The target is Peptidase M15, whose sequence as used here may be a single domain of the protein. Its binding site is assembled from helices, strands and the loops between them, and mixes charged and polar groups with aromatic and aliphatic side chains. Every structure and every effect on binding described here is a computational prediction, not a measurement.

The target has the sequence: MMNLSPHFTLEELTRSEIADRFNIDNAPKEQGILDNLKLLAEELENVRDLLNNPIRINSAYRCLSVNDKLGSKPTSAHTKGLAADLTCSGYGTPRDVVAAIARSNLEYDQVILEFDRWVHYAIAPKGEKPRKQKLIIDKNGTRPFA

The starting design is a minibinder of 81 residues: MNEEDEDYFDFHMSKKVKEFMEELGEEVVYPIMSLLPFETAMTVLFWVAGEWEIDLSEYPDLSPEDIEKIKKYREAYKKKQ

This is the structural model for those sequences.
Amino acid sequence: MMNLSPHFTLEELTRSEIADRFNIDNAPKEQGILDNLKLLAEELENVRDLLNNPIRINSAYRCLSVNDKLGSKPTSAHTKGLAADLTCSGYGTPRDVVAAIARSNLEYDQVILEFDRWVHYAIAPKGEKPRKQKLIIDKNGTRPFA
Amino acid sequence: MNEEDEDYFDFHMSKKVKEFMEELGEEVVYPIMSLLPFETAMTVLFWVAGEWEIDLSEYPDLSPEDIEKIKKYREAYKKKQ
Repeated sequence: MMNLSPHFTLEELTRSEIADRFNIDNAPKEQGILDNLKLLAEELENVRDLLNNPIRINSAYRCLSVNDKLGSKPTSAHTKGLAADLTCSGYGTPRDVVAAIARSNLEYDQVILEFDRWVHYAIAPKGEKPRKQKLIIDKNGTRPFA
Repeated sequence: MNEEDEDYFDFHMSKKVKEFMEELGEEVVYPIMSLLPFETAMTVLFWVAGEWEIDLSEYPDLSPEDIEKIKKYREAYKKKQ
């Protein structure tokens, strides 16, 4: 177990049921991805502070093999260690969480309410200006959250 | 880009998977996506389509009622094939 930040570990940010099912090693191999995961964990601490409740990480880093099994685009921020899917039931619904993040000064690249079931939280690569994009994605398509 | 034409699969998924999910149908895909975390939802969808073999009883977050509904989705899909 490796602590990336006070409340987030490398194990938690690399846990994948797909990796377990297919015996895929989902450990990040490149230092750049490890550096991204450290930055992500630090930003997740800021989200945790905003919400004042523990955050559940449903998934975060996905190596290309896991990503391919899921059929996700190879450009996904998850493959770069820059995104996490999360909930915070102590604070409220995923919609409540997105609303709180959207009202905040957090420097997210994307925050997306997906299927009213989880929050996709992404940061920009080091040195790049975050877009602060706020979206809803569900059966009615993709649209601005605000 | 027209936001009314973009869906979750256009935004996140490869073209191959989008076509696959269109074959399953919105009446199957979106209830499962709304019920489960992403990795689990995709696993169940691939099981419904006959692409993966899984044991639904190993998923404690699925109620018996959810499991029965998912099994009915798979049976309906197999009959369409």

In the starting complex, a loop near the binder's N-terminus runs past target residues G71 to K73, E114 and I137. The binder's second helix lies against target F115, and its third against target E17, I18, R62 and L70. Each design is made from, and compared with, the best design so far, called the template. Mutations always refer to the binder.

The design D7Y/V17K/Y30E ranks far lower than the starting template. In the template, binder D7 only grazes the target, V17 rests on target G71, and Y30 lies against target F115 and K139. The variant cannot be placed reliably. Introducing charge at two packing positions is a plausible cause, although the mutations cannot be judged separately.

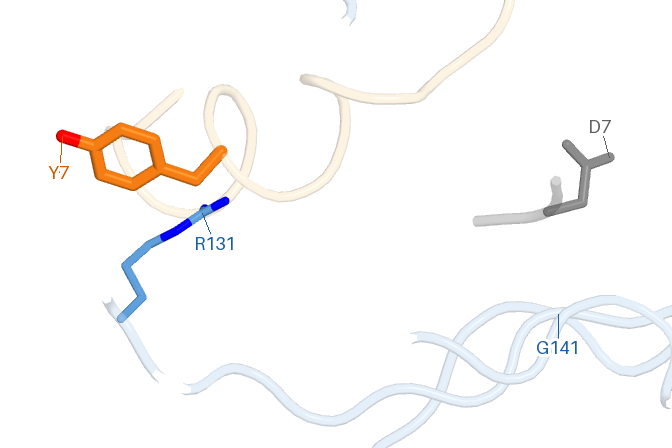
D7Y, with the variant laid onto the template's pose, showing the old side chain in gray, the new one in orange, and target R131 and G141 in blue. Only one of the repeated predictions is pictured each time, with dashes for its possible hydrogen bonds; the discussion ignores those that don't recur across predictions.

With E6S/S14G, the ranking is essentially unchanged and the template is retained. The backbone hydrogen bonds from binder E6 to target T142 and from binder S14 to target G71 disappear as the pose shifts. New packing, including binder M13 against target F115 and I137, may compensate.

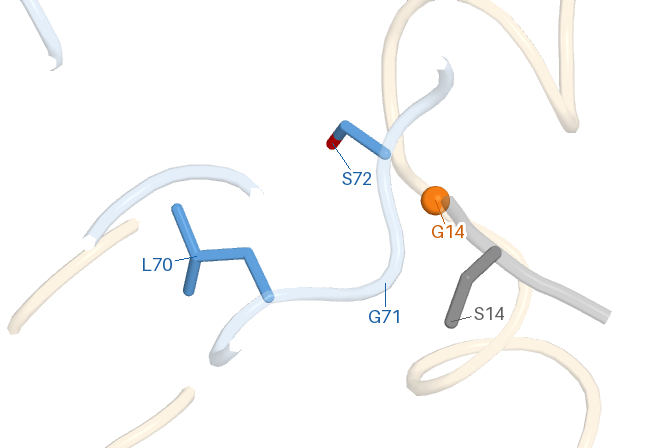
S14G beside target L70, G71 and S72, with the old binder laid onto the new pose.

F11W/M33W is expected to give a weaker binder. Whereas binder F11 sits on the aliphatic target residues I112, L135 and I137, the larger W11 lies against target R62 and H78 in a shifted pose. Binder position 33 stays on target F115, so the displaced loop seems the likelier source of the loss.

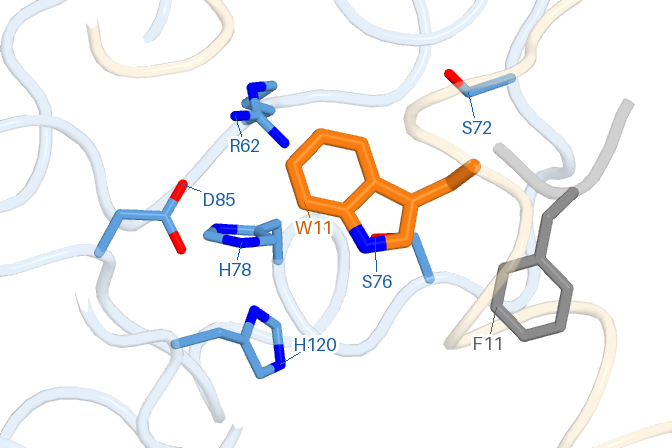
F11W near target R62, S72 and H78, with the old binder laid onto the new pose.

The pair L36K/F46K ranks lower. Binder L36 and F46 make only marginal contact, near target W118 and K69 respectively, as do the lysines, so direct contacts explain little. The hydrophobic originals may instead support the binder's own structure, since the pose shifts and the distant binder Y8 leaves target E114 and F115.

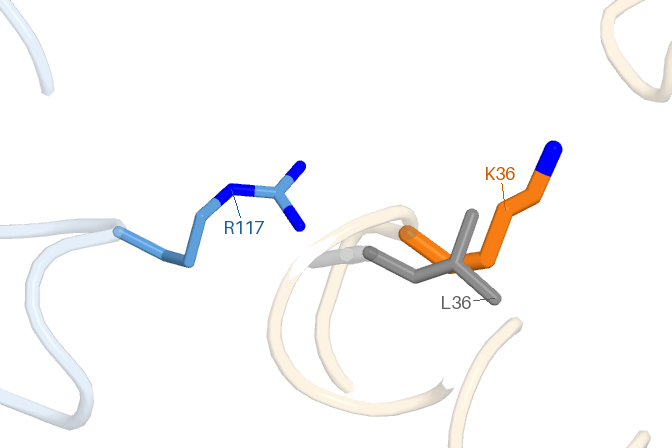
L36K beside target R117.

The single mutation E39W yields what is expected to be a much weaker binder. Binder E39 forms a salt bridge with target R62 and hydrogen bonds with target S16 and the backbone of E17 and I18. With tryptophan, no dependable pose emerges, presumably because a bulky indole can neither fit this polar niche nor accept its hydrogen bonds.

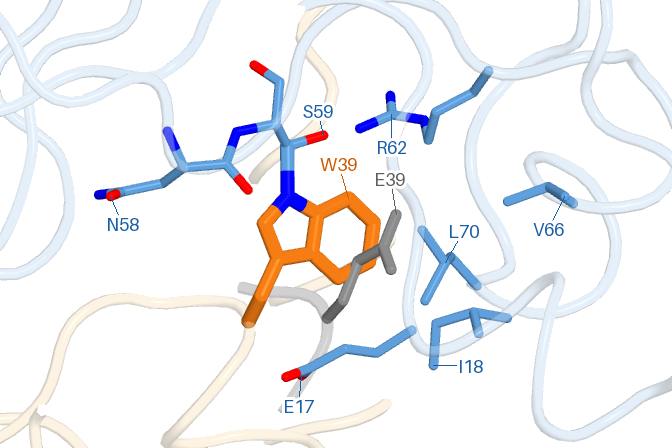
E39W among target E17, I18, S59, R62 and L70.

Combining F11W/F38L/E39F places the design far lower than the template. These mutations alter the packing of binder F11 near target I137 and of binder F38 on target R62, L70 and W118, and remove the carboxylate at position 39. The complex is too uncertain to interpret, but the E39W result suggests that replacing the glutamate with an aromatic residue could be sufficient.

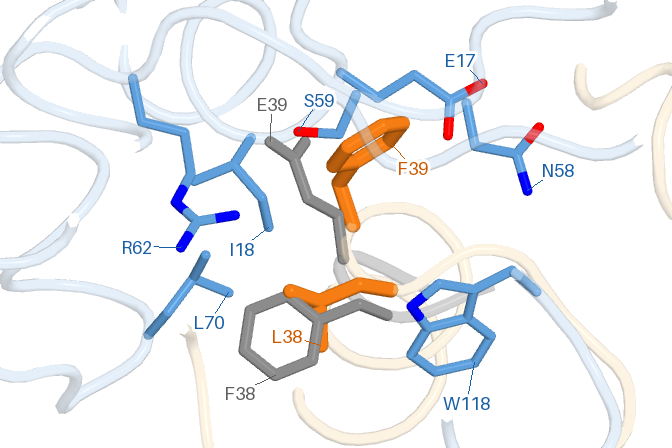
E39F and F38L with target E17, I18, R62, L70 and W118.

A much weaker binder is expected from E6R/D10A/F38K. In the template, binder E6 and D10 make backbone-mediated hydrogen bonds with target T142 and K73, while binder F38 contributes its ring. The variant has no trustworthy pose. A lysine at position 38 would sacrifice aromatic packing and bring positive charge near target R62, which may account for part of the decline.

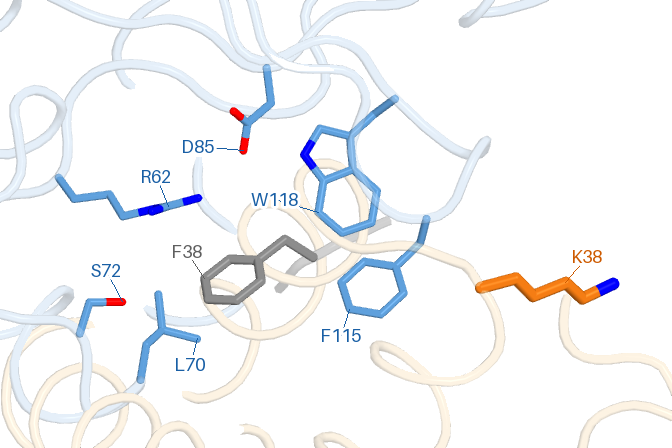
F38K near target R62, L70 and W118, with the variant laid onto the template's pose.

F38Y ranks about level with the template and is not carried forward. Tyrosine meets the same target residues as phenylalanine, namely R62, L70 and W118. The ring apparently does the work, and the added hydroxyl brings no evident benefit.

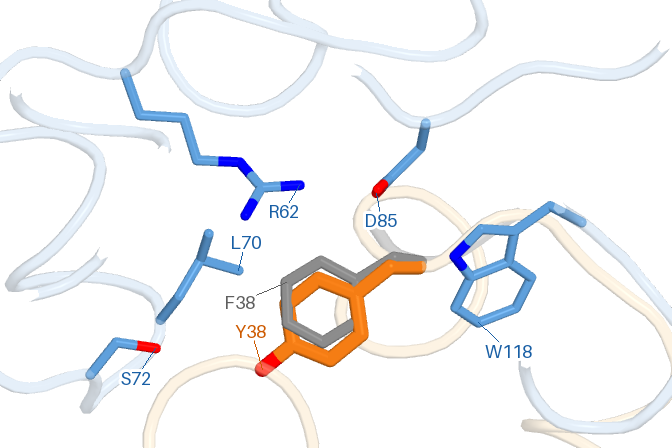
F38Y among target R62, L70, D85 and W118.

The M13G design ranks far higher and becomes the template. Binder M13 lies on target G71 and S72, whereas glycine only brushes this loop. The pose shifts, with binder Y8 leaving target E114 and F115 and binder F9 settling on target I112, L135 and I137. Binder D10 now forms a salt bridge with target R62 and a hydrogen bond with target H78. Because glycine itself contributes so little contact, its small size and backbone freedom probably let the surrounding loop seat more favorably.

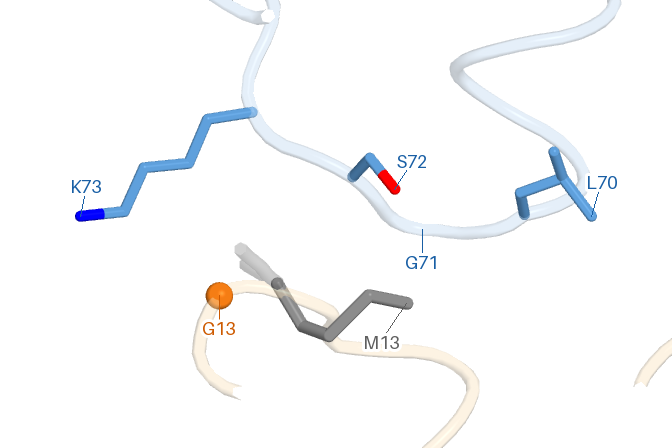
M13G alongside target L70, G71, S72 and K73.

On this background, F9T/W52V is expected to be a stronger binder, and both mutations are kept. Binder T9 gives up the hydrophobic contacts of F9 and merely skims target K73. Binder V52 retains target F22 but loses the tryptophan's contacts with target I18 and R21, while binder Y59 gains a hydrogen bond to that arginine. With so much packing lost, the contacts do not readily explain the improvement.

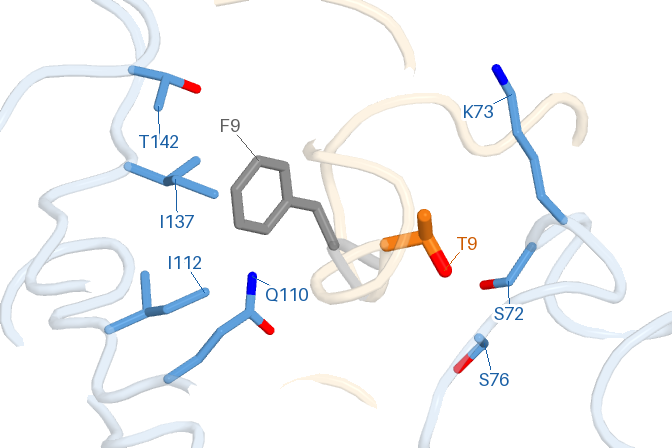
F9T with target K73, I112, I137 and T142.

N2S/D10E/T43V makes no appreciable difference to the ranking, and the template stands. Binder position 2 has no lasting contact in either form, and binder V43 adds target I18 to the threonine's contact with target E17. Binder E10 keeps target R62 and H78 and reaches H120, but also approaches the acidic target residues D85 and E114. Repulsion may therefore offset the gains.

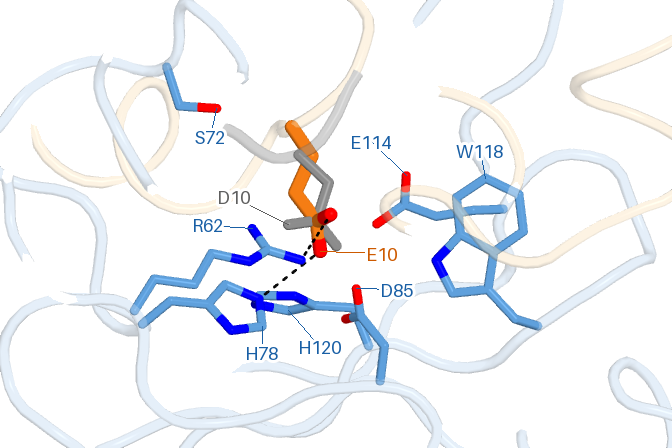
D10E among target R62, H78, D85, E114 and H120.

The design carrying S14N/V52E ranks lower. Binder N14 extends the serine's hydrogen bonding from target L70 to G71 and S72, but binder E52 largely loses the valine's packing on target F22, a poor partner for a carboxylate. The backbone bond from binder L35 to target R117 and the contact of binder F38 with target W118 also vanish. These losses seem to outweigh the new hydrogen bonds.

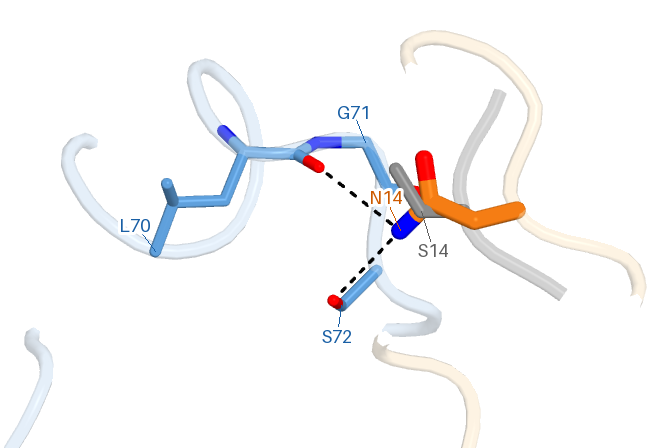
S14N beside target L70, G71 and S72.

D7N/T9G/M33L ranks higher and is adopted as the template. Where binder D7 touches the target only lightly, N7 hydrogen bonds to target R131 and the backbone of target T75. Binder G9 lies loosely near target Q110, I112 and E114, and binder L33 preserves the methionine's packing on target F115. New backbone-mediated bonds link binder E6 and Y8 to target Q110, and binder D10 to target E114. The added glycine may let the loop follow the target's strands more closely, though no mutation is isolated here.

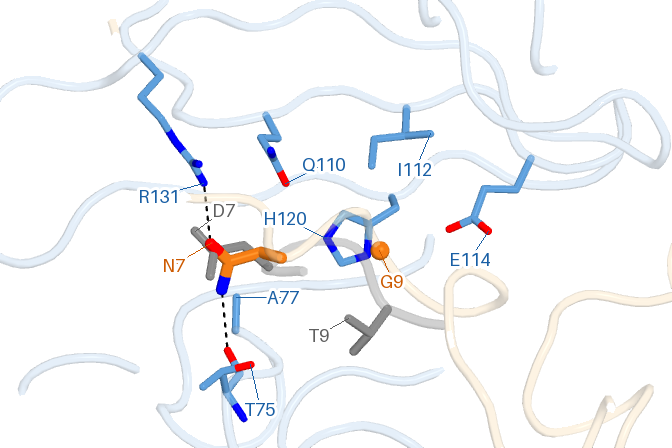
D7N and T9G with target T75, Q110, I112, E114 and R131.

With F38L alone, the binder is expected to be much weaker. Binder F38 spans target L70 and W118, but leucine reaches only W118, and binder D5 and E6 lose polar contacts some distance away. Together with the tolerance of tyrosine, this suggests that the position needs the breadth of an aromatic ring, and that hydrophobicity alone is insufficient.

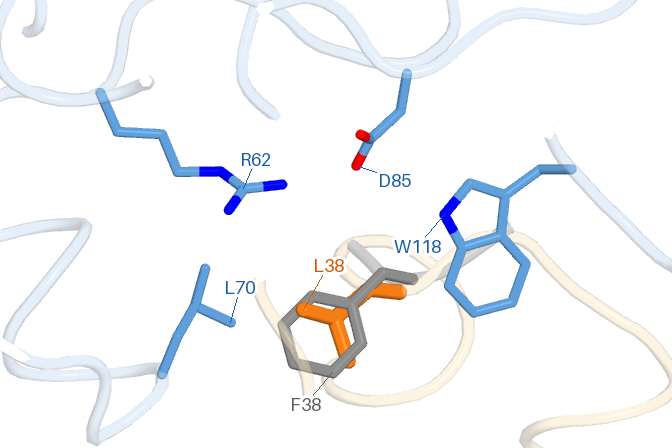
F38L among target R62, L70, D85 and W118.

L35Q/L36Q/E51Y ranks far lower. Binder L35 makes a backbone hydrogen bond with target R117 and binder L36 lies at the edge of the interface, but neither glutamine holds a contact. Binder position 51 moves from the fringe of target F22 to target F115 and I137, reflecting a different pose altogether. The leucines may help to maintain the original arrangement, and the tyrosine's new contacts evidently do not make up for its loss.

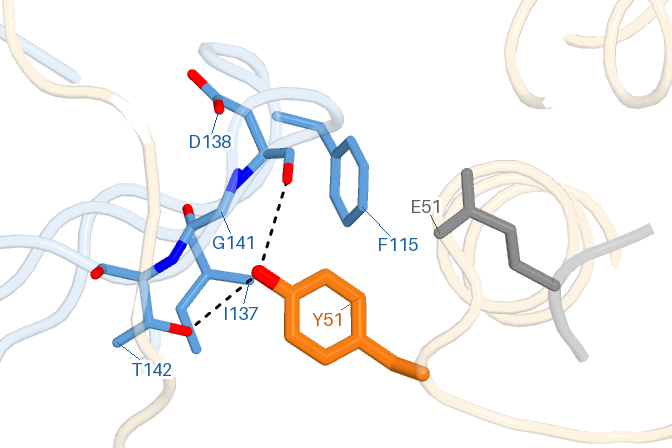
E51Y near target F115, I137 and T142, with the old binder laid onto the new pose.

For N7D/D10E, the expectation is a weaker binder. Binder D7 exchanges the asparagine's bonds with target T75 and R131 for a backbone bond with target Q110. Binder E10 retains target R62 and H78 but loses the aspartate's hydrogen bonds with target E114, W118 and H120. D10E is part of a neutral design on the preceding template, so either position 7 is responsible or the reseated loop now suits the shorter acid, and both may be true.

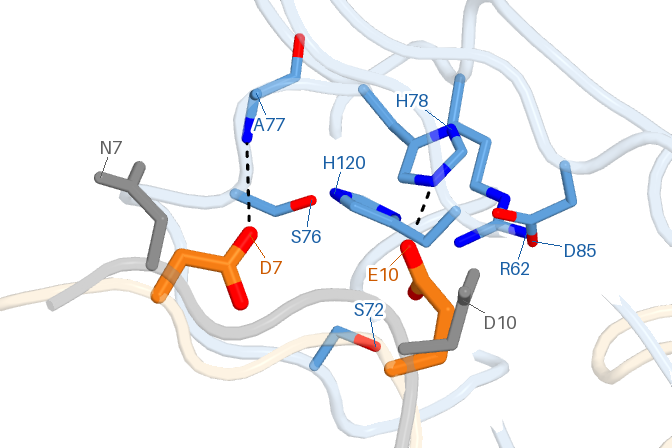
D10E and N7D with target R62, S76, H78, D85 and H120.

The mutation E39Q lowers the ranking. Glutamine preserves the hydrogen bonds to target S16, E17 and I18 and adds one to target S59, but cannot form the salt bridge with target R62. Since the two side chains are nearly identical in shape, the charge itself appears to matter, although binder E6 also loses contacts.

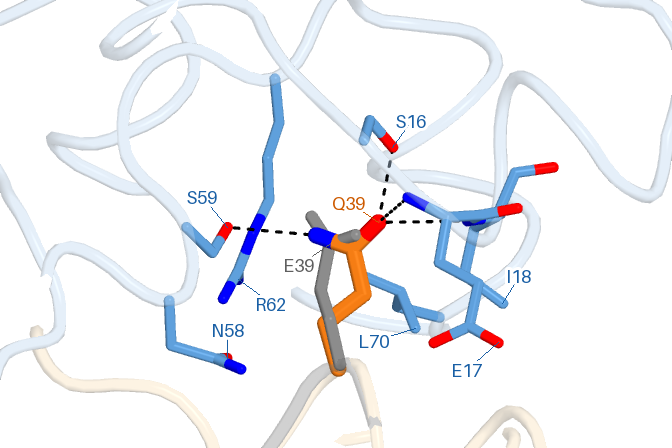
E39Q among target S16, E17, I18, S59 and R62.

K16P/Y30H/E58L is expected to be a far weaker binder. Binder P16 still touches target L70, but proline lacks an amide hydrogen and may distort the first helix. Binder H30 loses the tyrosine's packing on target F115 and scarcely reaches K139, while binder L58 forfeits only a faint contact with target R21. The pose shifts and the N-terminal loop loses polar contacts, for which either of the first two mutations is a plausible cause.

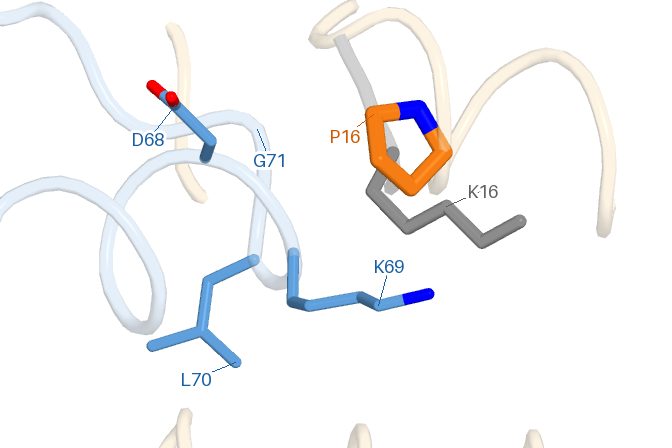
K16P beside target D68, K69, L70 and G71.

The best design overall is thus the one produced by D7N/T9G/M33L. It differs from the start by D7N/F9G/M13G/M33L/W52V, ranks far higher, and has a confidently predicted interface.

Its sequence is: MNEEDENYGDFHGSKKVKEFMEELGEEVVYPILSLLPFETAMTVLFWVAGEVEIDLSEYPDLSPEDIEKIKKYREAYKKKQ

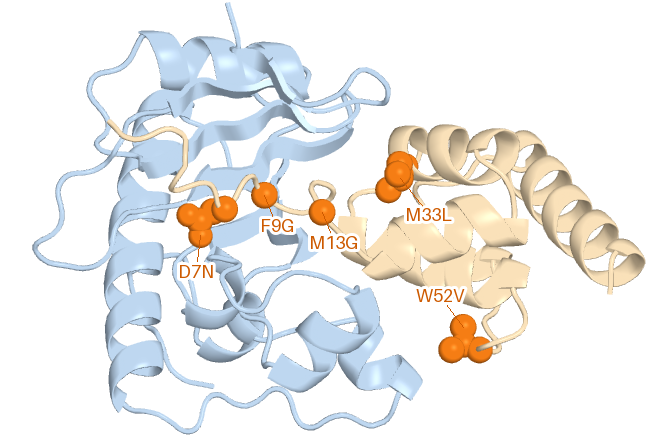
The final complex, with the target in pale blue, the binder in pale orange, and side chains that differ from the start as orange spheres.

Against this target, the predictions favor a binder anchored by adjacent residues of its third helix. Position 38 calls for phenylalanine or tyrosine to span target L70 and W118, and position 39 for a glutamate that pairs with target R62 while accepting hydrogen bonds from target S16 to I18. In the binder's N-terminal loop, glycine at position 13 gives the clearest single gain. On evidence from combined mutations, the loop also benefits from glycine at 9, asparagine at 7 facing target T75 and R131, and aspartate at 10 among target R62, H78 and H120. Around these, the favored design covers target F115 with binder Y30 and L33, and target F22 with binder V52.

The predictions disfavor leucine at binder position 38 and a bulky or uncharged residue at 39. Less certainly, they also argue against charges at positions 17, 30, 46 and 52, polar replacements for L35 and L36, tryptophan at 11, and proline in the first helix. Additional contacts at a mutated residue are a poor guide by themselves, since a smaller side chain can rank higher where it appears to let its neighbors fit the target better.